The target is a bacterial HTH arsR-type domain-containing protein.

Target sequence: MRAFDVLGDPVRRRILELLAEGERTSGAVTEVITAEFGISQPAVSQHLRVLRDTGFATVRAEGTRRLYAVDAAPLREVDAWLDRFRTR

Starting antibody Fv, numbered sequentially along each chain: VH: EVQLVESGGGLVQPGGSLRLSCAASGFTFSDYSMHWVRQAPGKGLEWVARIEPDLGGTRYADSVKGRFTISADTSKNTAYLQMNSLRAEDTAVYYCARELPDVDDDGDFFAYWGQGTLVTVSS VL: DIQMTQSPSSLSASVGDRVTITCRASQDLGPSASEMLAWYQQKPGKAPKLLIYWASTLQSGVPSRFSGSGSGTDFTLTISSLQPEDFATYYCQQIYLGLYTFGQGTKVEIK

The two are predicted to dock like this:
Amino acid sequence: MRAFDVLGDPVRRRILELLAEGERTSGAVTEVITAEFGISQPAVSQHLRVLRDTGFATVRAEGTRRLYAVDAAPLREVDAWLDRFRTR
Amino acid sequence: EVQLVESGGGLVQPGGSLRLSCAASGFTFSDYSMHWVRQAPGKGLEWVARIEPDLGGTRYADSVKGRFTISADTSKNTAYLQMNSLRAEDTAVYYCARELPDVDDDGDFFAYWGQGTLVTVSS
Amino acid sequence: DIQMTQSPSSLSASVGDRVTITCRASQDLGPSASEMLAWYQQKPGKAPKLLIYWASTLQSGVPSRFSGSGSGTDFTLTISSLQPEDFATYYCQQIYLGLYTFGQGTKVEIK
């Protein structure tokens, strides 16, 4: 899935904004997203999987906790595309 | 009780096609990703494909890209593997598998497996 | 491509022995994949059974003599006291960016 497809979904954009504020568990992400968007916990989990599969989010273990963090590396595709319009 | 039952295996000639089915019961089908995993006779396990029923996302092993298509029919609680352009190296027992619940980020790990269905590709 | 190499390919041991199986990734997968590893047990003619996930978490119903450890490129499955029912082939599986890679398997035989 290309970076624009990932970022085209408002739920995934909001998840990335939350993770940019700091590492969070999937439960902490779910609490905010279900309240704001009215979608189910399984739906939030599927969005988190898309972010993991595409490299937009990383997950690390800390004891029994699973902490999600944003990874900006896939945003290079978006930056490269935007540069076409910012030169000259 | 979670149950997965594969069917559709059999003998087919190289270049032929076959469709496998995985009938699922005992859980809300649309909440879980489904997988196909194969095992050639006397060999190890090889992951083949994944489908996410709600978002429709699919992933494939490089060895089957362009030849195999995973799909699902949620009204029938059934996942499918359409296999085209079959080769001798596709000979294997094909298992379907369901992930652990992703509520604790335990998705991607295959807790439930069917009995397998044998596909033989031979002249 | 990520390849997972298990060692040994086979072993023979007596009931009561401590058995160790290793699984090595062909490259460092970084923090996002460092603990996304599973271990499966498979007996002849049967589907695999999940033993361990997240490198060290024991699946429900699996005896406590099984344990997993490791991170990065090197992972270990340990059976602290081998039992007759542990005769089987064991597979590791790495998950990385939505792709699933099994090791080649380790066959454990009882002397």
């Amino acid at each position: 899935m290309r970076a624009f497809d990932v970022l085209g979904d408002p739920v995934r954009r909001r998840i990335l904004e939350l993770l940019a504020e700091g590492e969070r568990t999937s439960g902490a992400v779910t609490e905010v997203i279900t309240a704001e968007f009215g979608i189910s916990q399984p739906a939030v989990s599927q969005h988190l999987r898309v972010l993991r599969d595409t490299g937009f989010a990383t997950v690390r273990a800390e004891g029994t906790r699973r902490l999600y963090a944003v990874d900006a590396a896939p945003l290079r595709e978006v930056d490269a595309w935007l540069d076409r319009f910012r030169t000259r | 009780e979670v149950q997965l039952v594969e069917s559709g295996g059999g003998l087919v000639q190289p270049g032929g096609s076959l469709r496998l089915s995985c009938a699922a019961s005992g859980f809300t089908f649309s909440d879980y990703s489904m997988h196909w995993v194969r095992q050639a006779p006397g060999k190890g396990l090889e992951w083949v494909a994944r489908i996410e029923p709600d978002l429709g996302g699919t992933r494939y092993a490089d060895s089957v890209k362009g030849r195999f298509t995973i799909s699902a029919d949620t009204s029938k609680n059934t996942a499918y593997l359409q296999m085209n352009s079959l080769r001798a190296e596709d000979t294997a027992v094909y298992y379907c598998a369901r992930e652990l619940p992703d509520v604790d980020d335990d998705g991607d790990f295959f807790a439930y497996w069917g009995q397998g269905t044998l596909v033989t590709v031979s002249s | 491509d990520i390849q997972m190499t298990q060692s040994p390919s086979s072993l023979s041991a007596s009931v009561g022995d401590r058995v160790t199986i290793t699984c090595r990734a062909s490259q460092d997968l970084g923090p996002s994949a460092s603990e996304m590893l599973a271990w499966y047990q498979q007996k002849p003619g049967k589907a695999p059974k999940l033993l361990i996930y997240w490198a060290s978490t024991l699946q429900s119903g699996v005896p406590s003599r099984f344990s997993g450890s490791g991170s990065g490129t090197d992972f270990t499955l340990t059976i602290s006291s081998l039992q007759p029912e542990d005769f089987a082939t064991y597979y590791c599986q790495q998950i990385y960016l939505g792709l699933y890679t099994f090791g080649q398997g380790t066959k454990v035989e009882i002397k």

All structures and binding effects described here are a model's predictions, not laboratory measurements.

## Trial 1: VH Arg59Lys and Gly107Glu

VH Arg59 in CDR-H2 only grazes target Asp53, and VH Gly107 in CDR-H3 does the same with target Arg49. With Arg59Lys and Gly107Glu together, the model finds the design less likely to bind, so both are dropped.

Glu107 rests against target Arg49 and forms a salt bridge with target Arg52, while Lys59 has no lasting contact. Meanwhile, VH Asp102 loses its own bridge to Arg52, and VH Val103 comes off target Gln41. The new charge may just displace an existing partner, though either mutation could be responsible.

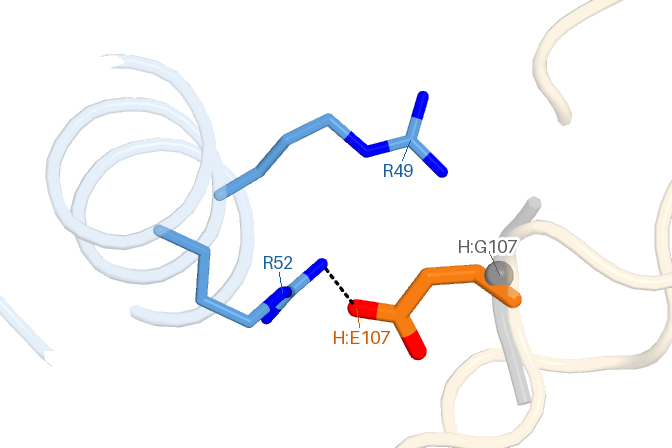
VH Gly107Glu beside target Arg49 and Arg52, with the old side chain in gray, the new one in orange and target residues in blue. Throughout, dashed lines are the polar contacts of just the one model drawn; only those that persist from model to model count as bonds in the text.

## Trial 2: VH Gly107Tyr and VL Ser32Ala

VH Gly107Tyr puts an aromatic ring near target Arg49, and VL Ser32Ala removes the hydroxyl from a CDR-L1 residue lying against target Thr58. Binding is predicted to be less likely, and the starting design stays.

The model cannot place this variant reliably, so contacts offer no explanation. Crowding by the tyrosine is possible, but so is a cost from losing the serine.

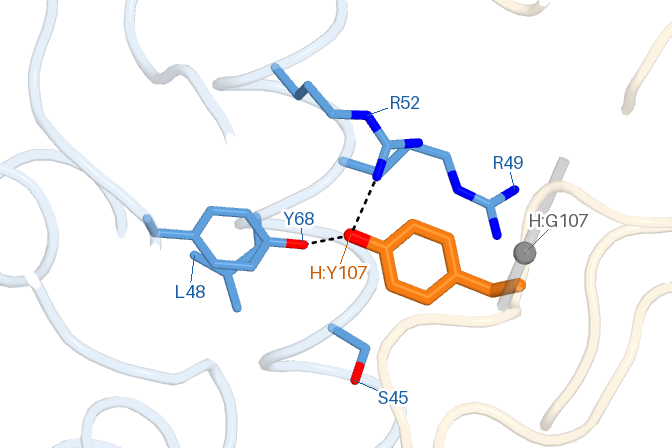
VH Gly107Tyr with target Ser45, Leu48, Arg49, Arg52 and Tyr68.

## Trial 3: VL Gly98His

VL Gly98 in CDR-L3 brushes target Asp53. Gly98His alone makes the design far less likely to bind, by the model, and is discarded.

No dependable binding geometry emerges. Glycine fits tight spaces and allows backbone angles that other residues disfavor, and this loop may need either property.

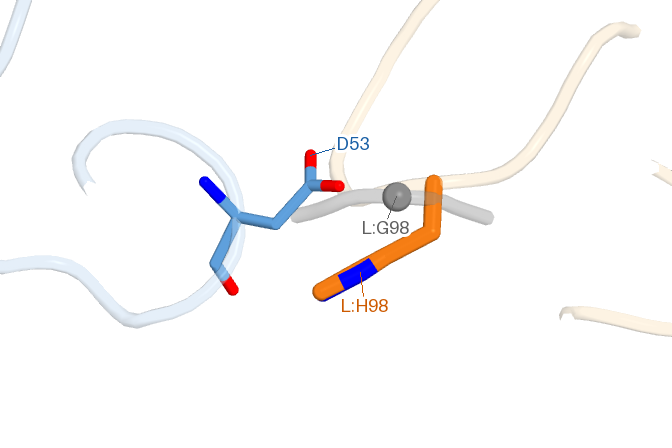
VL Gly98His next to target Asp53.

## Trial 4: VH Arg50Ala and VL Glu35Lys

VH Arg50 in CDR-H2 forms a salt bridge with target Asp53, although it also lies near the positive charge of target Arg49. Arg50Ala comes with VL Glu35Lys, a charge reversal at a CDR-L1 position that just reaches target Ala61. The model rates the pair much less likely to bind, and neither is kept.

The predicted complex is too uncertain to read. Losing the salt bridge plausibly outweighs any relief from repulsion, but the VL mutation may contribute too.

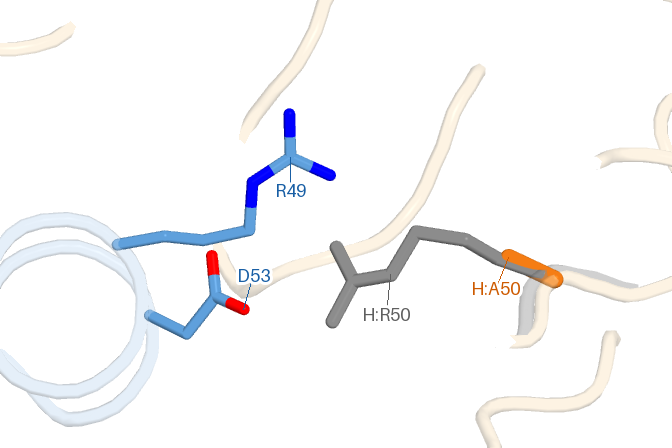
VH Arg50Ala, overlaid on the earlier design's pose, with target Arg49 and Asp53.

## Trial 5: VH Gly57Ile

VH Gly57 in CDR-H2 has no consistent contact with the target. After Gly57Ile, the design is more likely to bind according to the model, and it becomes the best design so far.

Ile57 packs against target Met1, and this added hydrophobic contact probably explains the gain. Elsewhere, VH Glu52 no longer sits close to the like charge of target Asp53, while VH Asp102 gives up its bridge to target Arg52.

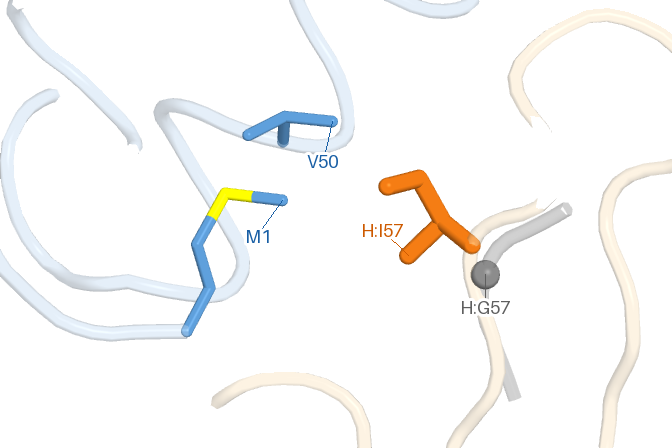
VH Gly57Ile with target Met1 and Val50.

## Trial 6: VH Asp54Ile

VH Asp54 in CDR-H2 hydrogen-bonds to target Gln46 in the starting design, but in the best design so far it merely skims target Ala43. The model judges Asp54Ile far more likely to bind, so it is carried forward with Ile57.

Ile54 lies across target Pro42, Ala43 and Gln46, with a backbone hydrogen bond to Gln46. Proline, alanine and the methylenes of glutamine offer a largely nonpolar helical surface. It likely suits isoleucine better than a carboxylate, which is costly to strip of water.

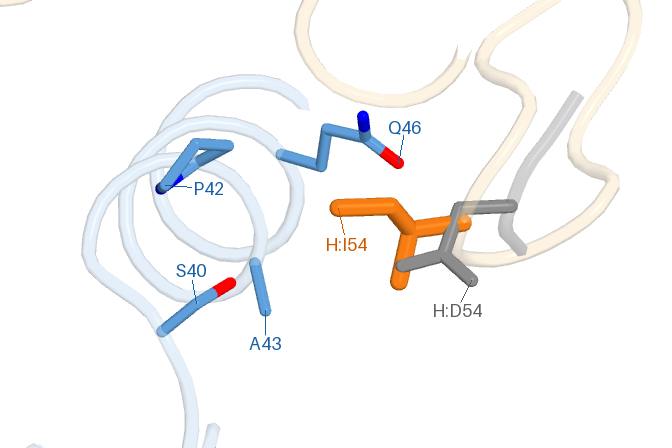
VH Asp54Ile with target Ser40, Pro42, Ala43 and Gln46.

## Trial 7: VL Gly98Asn

VL Gly98 now makes a backbone hydrogen bond to target Asp53. Gly98Asn leaves the design much less likely to bind in the prediction, so glycine stays.

Asn98 touches Asp53, but the hydrogen bond is gone, as is the contact between VL Leu97 and that aspartate. Taken with the histidine result, this suggests that a side chain here disturbs how CDR-L3 sits on the target.

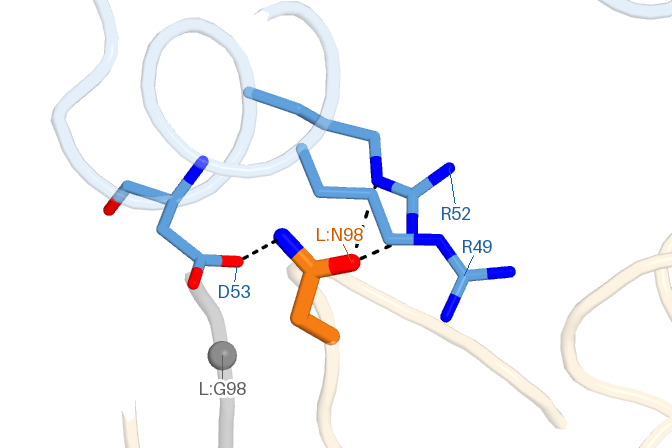
VL Gly98Asn with target Arg49, Arg52 and Asp53.

## Trial 8: VL Thr57Ser

VL Thr57Ser removes a methyl group from a CDR-L2 residue at the fringe of target Arg66. The modelled likelihood of binding is about the same, and threonine is retained.

Serine makes equally marginal contact with Arg66, so the methyl group seems to contribute little.

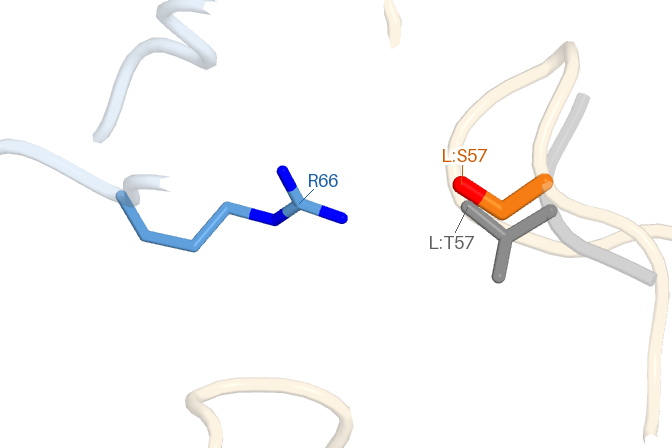
VL Thr57Ser near target Arg66.

## Trial 9: VH Ile54Asp and Pro101Phe

VH Ile54Asp returns a charge to the position covering target Pro42, Ala43 and Gln46. VH Pro101Phe changes a CDR-H3 residue that has no regular target partner. This variant is far less likely to bind, by the model, and is set aside.

The model does not settle on a convincing complex. Trial 6 makes the loss of Ile54 a likely cause, although replacing a rigid proline could also reshape CDR-H3.

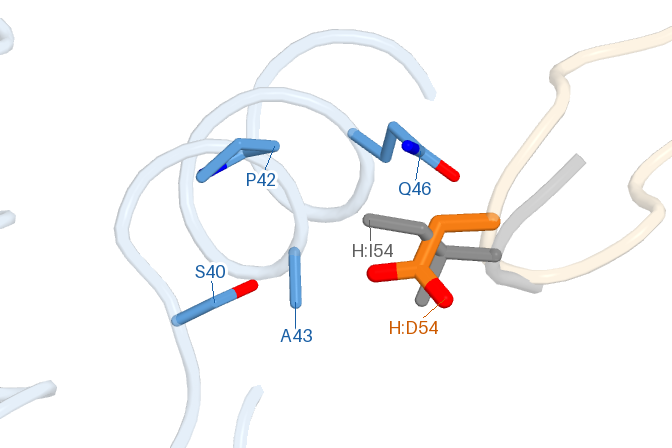
VH Ile54Asp with target Ser40, Pro42, Ala43 and Gln46.

## Trial 10: VH Leu55Val

VH Leu55 in CDR-H2 sits against target Gln46 and His47 and makes a backbone hydrogen bond to Gln46. The model sees essentially no change with Leu55Val, and leucine remains.

Val55 preserves all these interactions, which probably explains the tolerance. VH Glu52 gains a salt bridge to target Arg49 and VH Ile57 reaches target Val50, without any clear net benefit.

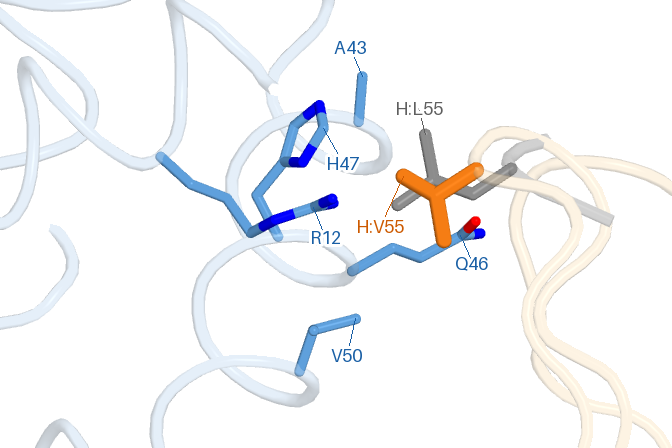
VH Leu55Val with target Arg12, Ala43, Gln46, His47 and Val50.

## Trial 11: VH Glu52Asp and Pro53Ile

In the best design so far, VH Glu52 touches target Gln46 and Arg49 and is again near the negative charge of target Asp53. Its CDR-H2 neighbor Pro53 only grazes Gln46. Together, Glu52Asp and Pro53Ile make binding more likely in the model's estimate, and both are carried forward.

Asp52 keeps the Gln46 contact, forms a salt bridge with Arg49 and is clear of target Asp53, while Ile53 remains peripheral. The shorter acid appears to position its charge better. Removing the proline may also help the loop, and the two effects cannot be separated.

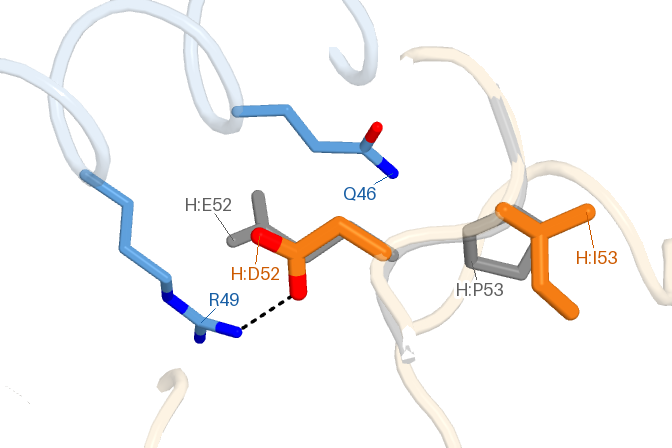
VH Glu52Asp and Pro53Ile with target Gln46 and Arg49.

## Trial 12: VH Gly107Ser and VL Gly98Lys

VH Gly107Ser replaces the glycine beside target Arg49, and VL Gly98Lys replaces the one hydrogen-bonded to target Asp53. Binding becomes far less likely, the model predicts, so both glycines stay.

Ser107 hydrogen-bonds to Arg49, but Lys98 contacts Asp53 with neither the backbone bond nor a salt bridge. VH Ile57 and Val103 also lose target Met1 and Gln41, respectively. The earlier single mutations make VL position 98 the main suspect.

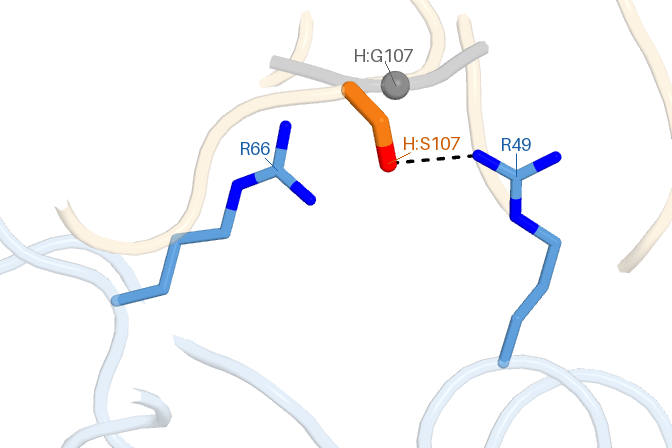
VH Gly107Ser with target Arg49 and Arg66.

## Trial 13: VH Ile54Leu and Leu55Phe

Between them, VH Ile54 and Leu55 cover target Pro42, Ala43, Gln46 and His47. Ile54Leu with Leu55Phe gives a design the model considers less likely to bind, and it is not adopted.

Leu54 touches the same residues as isoleucine but loses its backbone hydrogen bond to Gln46. Phe55 additionally reaches Ala43, and VH Asp52 ends up near the like charge of target Asp53. Side-chain shape seems to matter here as well as hydrophobicity.

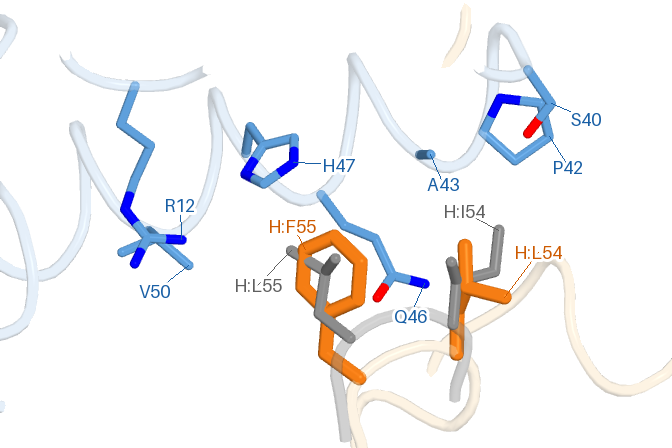
VH Ile54Leu and Leu55Phe with target residues including Pro42, Ala43, Gln46 and His47.

## Trial 14: VH Asp102Asn and VL Leu97Gln

VH Asp102 in CDR-H3 rests on target Ser45 and makes backbone hydrogen bonds to it and to target Gln41. VL Leu97 in CDR-L3 leans on target Asp53. With Asp102Asn and Leu97Gln, the design is about as likely to bind as before, by the model, and neither is kept.

Asn102 retains the Ser45 interactions but not the Gln41 bond, and Gln97 still meets Asp53. Neither the acid's charge nor the leucine's hydrophobicity appears essential.

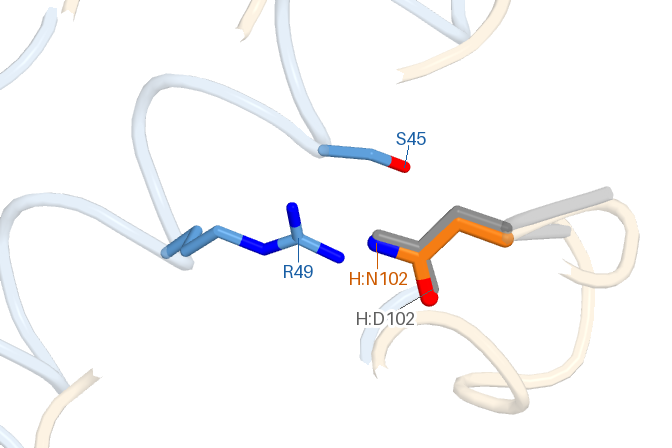
VH Asp102Asn with target Ser45 and Arg49.

## Trial 15: VL Tyr100Asp

VL Tyr100 in CDR-L3 makes glancing contact with target Arg49. Tyr100Asp comes out less likely to bind in the model, so tyrosine stays.

Asp100 finds no stable partner, even with that arginine nearby. VH Asp105 loses its contacts with target Ser26 and Arg66, while VH Asp104 takes over at Ser26 and CDR-L1 gains contacts with target Arg52 and Ala61. These scattered changes suggest that the tyrosine supports the surrounding loops.

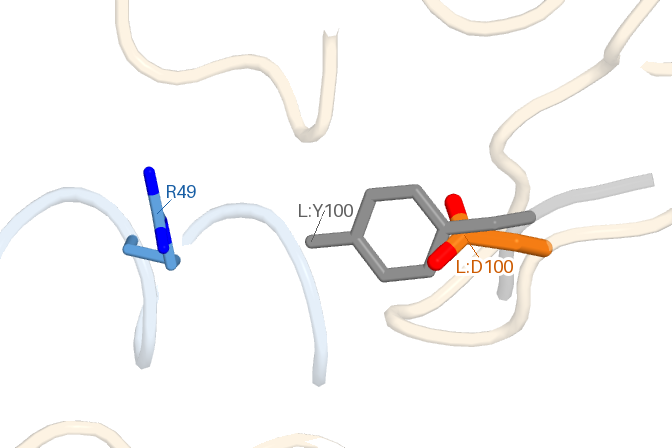
VL Tyr100Asp near target Arg49.

## The resulting design and what the target wants

The best design overall carries VH Glu52Asp, Pro53Ile, Asp54Ile and Gly57Ile, all in CDR-H2. The model is confident in its interface and finds it far more likely to bind than the starting design.

Final sequence: VH: EVQLVESGGGLVQPGGSLRLSCAASGFTFSDYSMHWVRQAPGKGLEWVARIDIILGITRYADSVKGRFTISADTSKNTAYLQMNSLRAEDTAVYYCARELPDVDDDGDFFAYWGQGTLVTVSS VL: DIQMTQSPSSLSASVGDRVTITCRASQDLGPSASEMLAWYQQKPGKAPKLLIYWASTLQSGVPSRFSGSGSGTDFTLTISSLQPEDFATYYCQQIYLGLYTFGQGTKVEIK

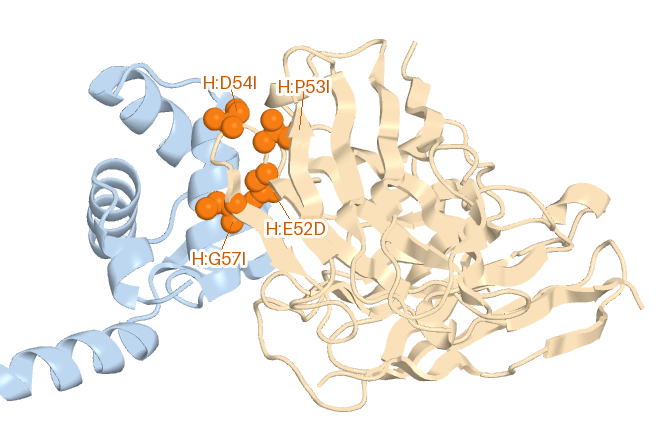
The whole final complex, with the target in pale blue, the binder in pale orange and side chains that differ from the start as orange spheres.

The predictions favor aliphatic side chains in CDR-H2. Isoleucine at VH 54, over target Pro42, Ala43 and Gln46, gives the largest gain, and isoleucine at VH 57 adds target Met1. Leucine or valine serves at VH 55.

Beside that patch, they favor well-placed complementary charges. VH Asp52, Glu99 and Asp108 pair with target Arg49, Asp108 also pairs with target Arg52, and VH Arg50 and Arg59 pair with target Asp53. VH Asp105 contacts target Ser26, Arg66 and Tyr68, and VL Trp54 covers target Val59 and Arg66, though neither binder position is tested.

Above all, the predictions argue against replacing VL Gly98, whose backbone bonds to target Asp53. They also disfavor aspartate at VH 54 or VL 100. Removing VH Arg50, adding a side chain at VH 107 and combining VH Leu54 with Phe55 look unfavorable too, although that evidence comes only from paired mutations.